The target is a restriction endonuclease, possibly a single domain of it: MAYDIQQVINMSQDELDKLFSSGEVGEIPDGEAKGTAIIAPGTPYNYAIAQVINFFAWQGKIFDAKTSTLKNEISPFGFRAIIAKVYKDDSWFDHKPCIVLDYSETSTVAQRVRDEIRKVADKQYLGKVYWGNKHLIDFFLQF

The starting design is a 64-residue minibinder: MNSSLRKLIAYIWTDFLPKILVKIVKKIHDKNKKNGKKSNKELEEIIKKLKIIFSLFYLMLYSQ

All structures and binding outcomes here are computational predictions, and none has been measured.

The first design makes the binder mutations I12L, F57Y and Q64N, and it scores far below the start. Binder F57 sits among the target's nonpolar A57, W58, I74 and I82, whereas the tyrosine only grazes target I82, D115 and V129. L12 loses target F77, and the shorter N64 gives up hydrogen bonds to the target backbone at I83 and T106. All three sites loosen, so the cost may be shared. The start remains the working design, on which new mutations are made.

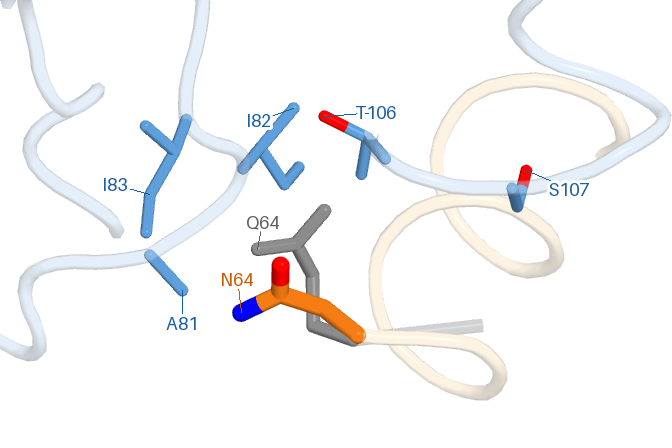
Q64N is shown near target I82, I83 and T106, with the old side chain in gray, the new one in orange and target residues in blue. Dashes in these pictures mark polar contacts in a single prediction; the discussion ignores those that don't recur across predictions.

Combining L17K, L21R and E42Q gives a large predicted loss. In the binder's first helix, L17 rests on target F56 and L21 on target I49 and V52, while binder E42 is peripheral. The variant cannot be placed reliably on the target, so its contacts are unknown. A likely cause is that charged side chains must shed water to cover this greasy patch and get little in return.

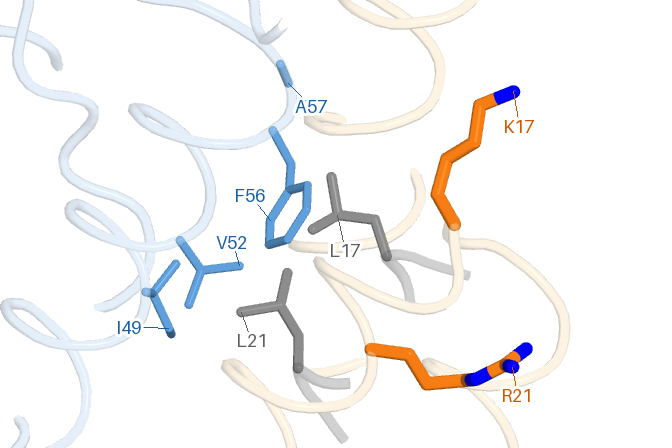
L17K and L21R are overlaid on the working design's pose, beside target I49, V52 and F56.

The pair W13H and I53V is expected to hurt. Binder W13 lies against target A57 and I74 and hydrogen-bonds to the backbone of target F56, but the smaller histidine here keeps only A57. In the binder's second helix, valine is a carbon short of isoleucine and only just reaches target I39 and I137. Poorer filling at either site could explain the loss.

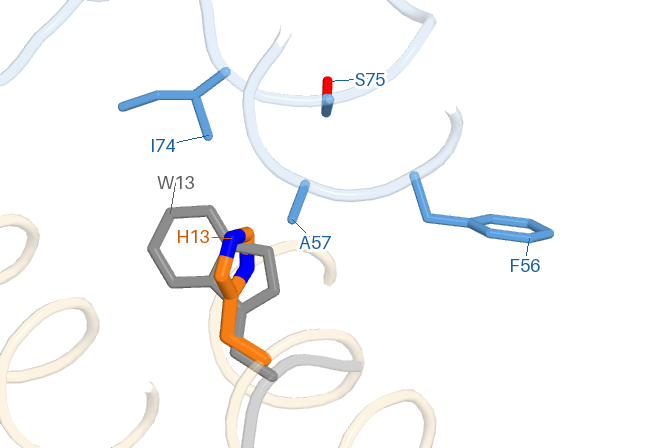
W13H is shown with target F56, A57, I74 and S75.

With I12N and L56V, the design ranks worse than the working design. N12 trades a nonpolar contact with target F77 for a hydrogen bond to the backbone of target F56, and binder W13 loses its own bond to that residue. V56 still meets target W131 but falls short of V113. The new hydrogen bond seems merely to replace an old one, leaving nothing to pay for the lost packing.

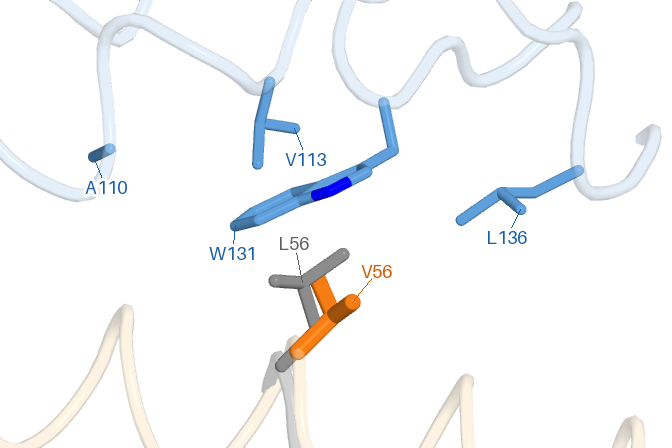
L56V appears among target A110, V113, W131 and L136.

Changing two aromatic residues of the first helix, W13M and F16I, is predicted to be harmful. M13 touches target A57 and S75, but it has no side-chain NH to donate to the backbone of target F56. I16 makes no lasting contact where the phenylalanine leaned on that same F56. The binder's hold around this target residue probably suffers from both changes.

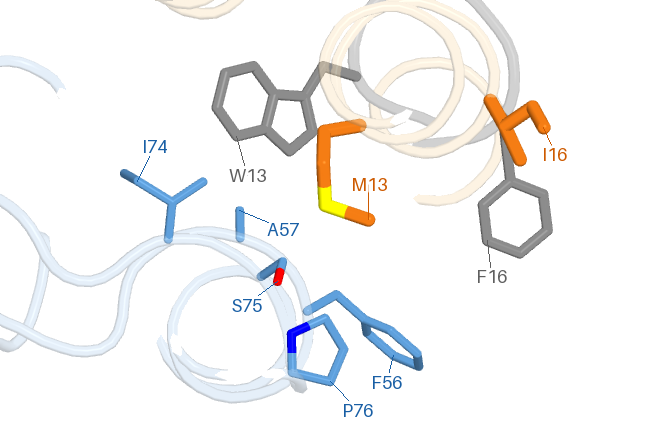
W13M and F16I are drawn with target F56, A57 and I74 to P76.

The next design carries I12L and Q64N, and it scores below the working design. Leucine has the size of isoleucine but branches differently, and it again leaves target F77, only brushing P76. N64 bonds to the target backbone at I82 and I83 instead of I83 and T106. The first design differs from this one only by F57Y and fares worse still, so the tyrosine appears costly in this background.

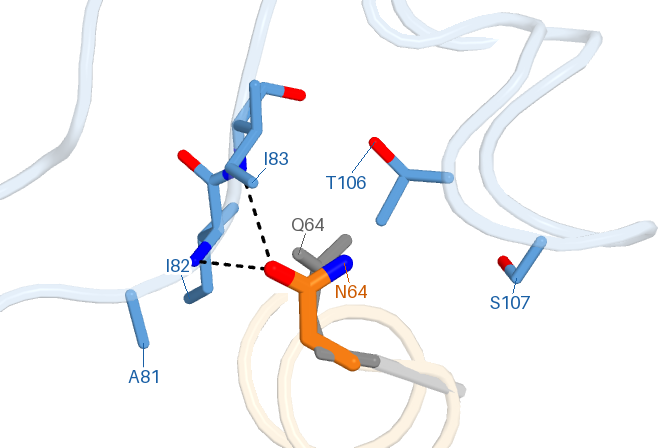
Q64N is shown beside target A81 to I83, T106 and S107.

Introducing K49F and Q64Y is expected to hurt badly. The amine of binder K49 hydrogen-bonds to the target backbone at I39 and L136, and binder Q64 bonds at I83 and T106. Both new rings find nonpolar partners, F49 on target I39 and I137 and Y64 on target A81 and I82, but the hydrogen bonds vanish. This suggests that exposed backbone needs polar partners even on a largely hydrophobic surface.

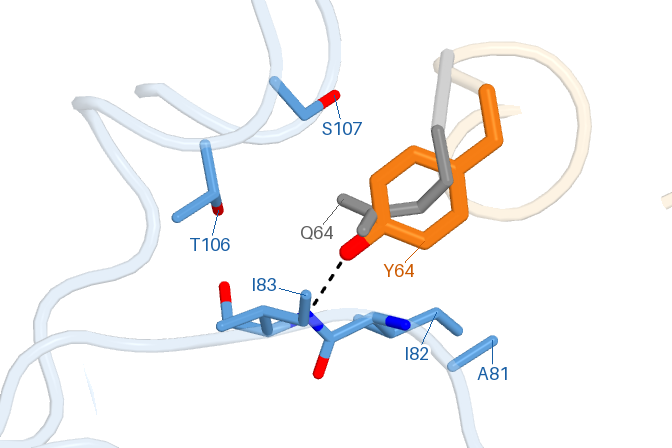
Q64Y is drawn near target A81, I82, I83 and T106.

A design with I53V and M60Y ranks far worse. The mutated residues' own contacts do not explain this, since V53 keeps target I39 and I137, and Y60 keeps target I82, Y103, A110 and V113. One helical turn away, however, binder F57 loses target W58, I74 and I82. A rigid ring in place of flexible methionine may prop its neighbor away from the surface.

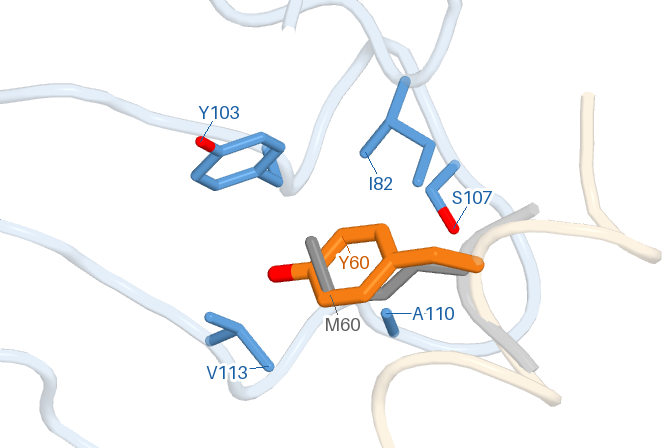
M60Y sits among target I82, Y103, A110 and V113.

The mutations N32D and F54E bring a predicted loss. Binder residue 32 stays at the fringe, near target P44, while E54 gives up the phenylalanine's contact with target I53. A carboxylate is a poor partner for an isoleucine, which makes F54E the likelier cause, although the two mutations are not tested apart.

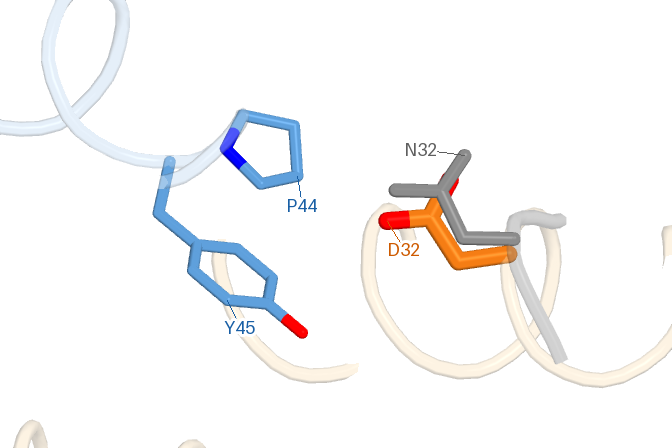
N32D is shown next to target P44 and Y45.

Together, V25K, F54V and L59A score far below the working design. Binder V25 fits against target Y45 and I49, but lysine settles on neither, and the nearby hydrogen bond from binder H29 to target Y45 disappears. V54 no longer reaches target I53, whereas A59 still meets target V109. The added charge plausibly unseats this end of the first helix.

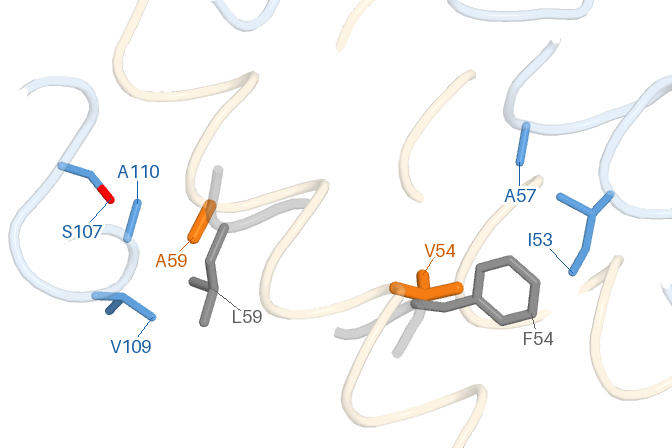
L59A and F54V appear with target I53, A57 and V109.

The combination L17R, F54Y and L56F is predicted to be very harmful. The original residues cover nonpolar parts of the target: L17 meets F56, F54 meets I53, and L56 meets V113 and W131. No trustworthy arrangement of the new complex emerges, so contacts cannot identify the cause. Charge at binder position 17 and crowding from the larger rings are both possible.

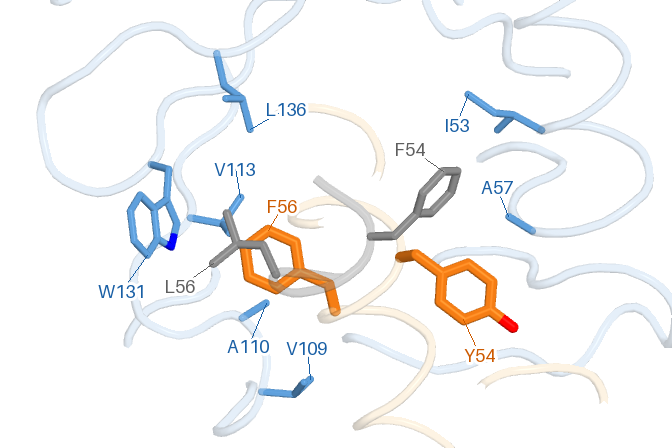
L56F and F54Y are overlaid on the working design's pose, near target I53, V113 and W131.

Making V25L, K38Y and F57I yields a design that ranks worse. L25 retains target Y45 and I49, and Y38 retains target P44. I57, however, abandons the pocket formed by target A57, W58 and I74 and only skims I82. Being hydrophobic is apparently not enough at binder position 57, where the reach of a ring seems to matter.

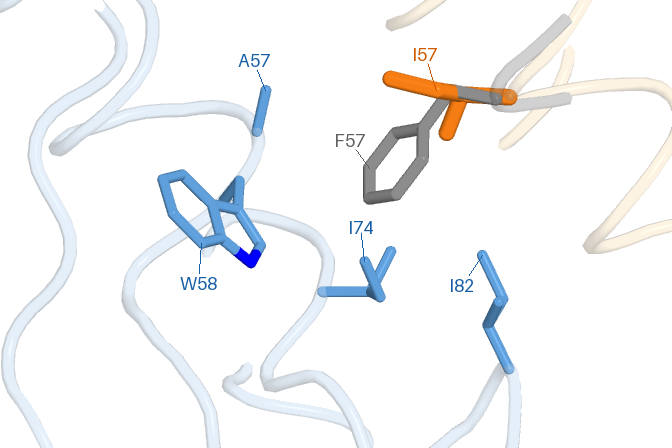
F57I is drawn with target A57, W58, I74 and I82.

The set I12Y, L21F and F57Y is expected to hurt. F21 adds target I53 to the leucine's partners, and Y57 lies against target W58, I74 and I82 without forming a hydrogen bond. Y12 leaves target F77 and bonds to the backbone of target F56, while binder W13 loses its bond there. The same exchange accompanies I12N, suggesting that a donor at binder position 12 competes with its neighbor. The working design is still the starting sequence.

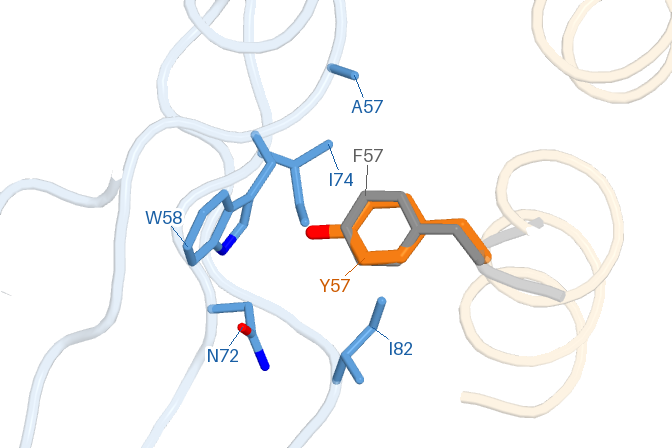
F57Y is shown among target A57, W58, N72, I74 and I82.

A design with W13H, L43M and F57Y scores above the working design and replaces it, so all three mutations carry forward. H13 hydrogen-bonds to the target backbone at S75 as well as F56, where tryptophan bonded only to F56. Y57 keeps its ring against target A57 and I74 and adds a bond to the backbone of A57, which a phenylalanine side chain cannot make. Binder residue 43, previously without a stable contact, now grazes target Y45.

W13H and F57Y each appear in earlier losing designs without these bonds. They may work as a pair, with the smaller histidine letting the tyrosine settle where its hydroxyl has a partner. That is an inference, and a contribution from L43M cannot be excluded.

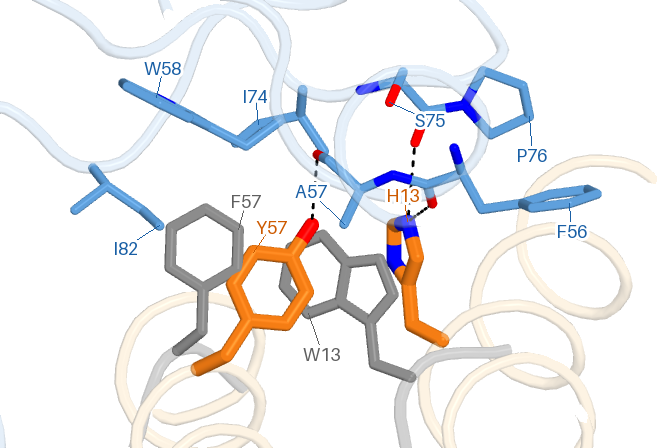
W13H and F57Y are drawn with target F56, A57, W58, I74 and S75.

Adding I9F and M60G to the new working design gives a predicted loss. F9 keeps the isoleucine's partners, target F77 and F79, although binder L5 loses F77. Glycine vacates the site that M60 fills between target I82, Y103 and V113, and it also tends to destabilize helices. M60G is therefore the more probable cause, and neither mutation is kept.

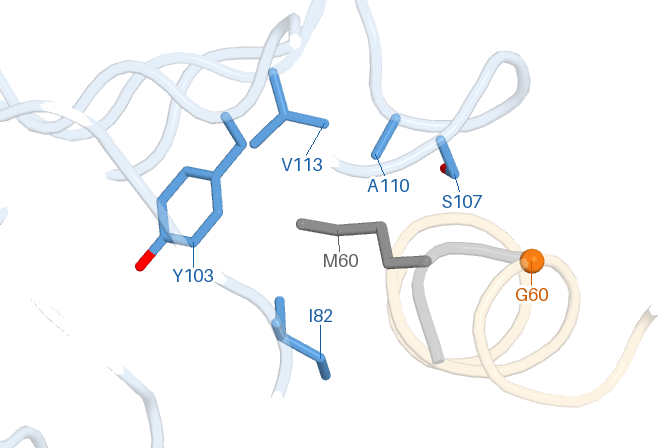
M60G appears with target I82, Y103, S107 and V113.

The pair L17T and F54M is predicted to be helpful, and both join the working design. T17, small and uncharged, preserves the leucine's contact with target F56. Binder F54 has no stable contact in this background, and the flexible methionine lightly touches target I53 and A57. Binder H13 also gains target A57, and binder I20 gains target V52. Less bulk may let the first helix settle more closely, but the credit cannot be assigned to either mutation alone.

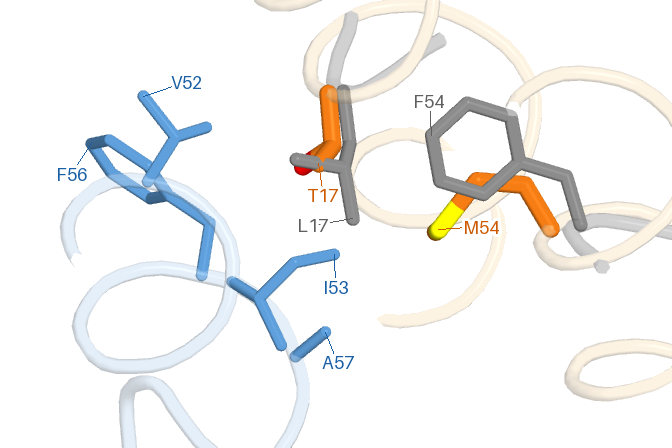
L17T and F54M are shown beside target V52, I53, F56 and A57.

The best design overall carries W13H, L17T, L43M, F54M and F57Y, ranks better than the start and has a confidently predicted interface: MNSSLRKLIAYIHTDFTPKILVKIVKKIHDKNKKNGKKSNKEMEEIIKKLKIIMSLYYLMLYSQ

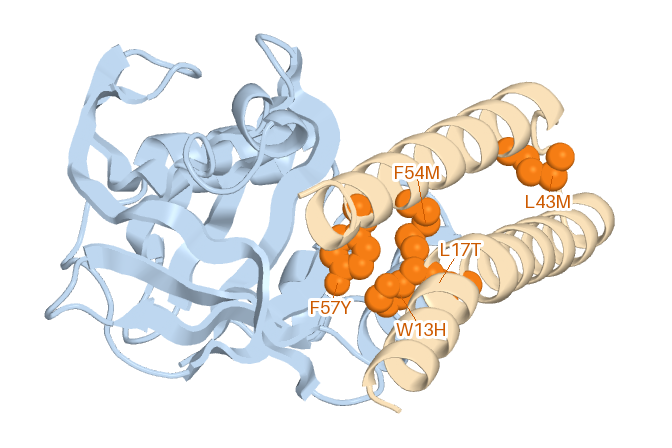
The whole final complex shows the target in pale blue and the binder in pale orange, with side chains that differ from the start as orange spheres.

The predictions favor a binder that covers this target's nonpolar surface with two helices and offers hydrogen bonds to its exposed backbone. On the first helix, L5, L8 and I9 cover target F77, I12 and F16 meet target F56, and L21, V25 and I28 follow the target from V52 to P44. On the second, L50, I53 and L56 supply aliphatic packing against target I39, I137 and W131. Binder position 57 appears to need an aromatic ring, and position 60 a long, flexible, nonpolar side chain. Threonine at 17 and methionine at 54 are favored together.

The favored polar groups have specific partners. Binder H13 and Y57, in combination, bond to the target backbone at F56, S75 and A57, binder K49 to the backbone at I39 and L136, and binder H29 to target Y45. Every design that replaces binder I12 or Q64 ranks worse, though always alongside other mutations. With the same caution, the predictions argue against charges at binder positions 17, 21, 25 and 54, shorter side chains at 53 and 56, a ring at 49, and either tyrosine or glycine at 60.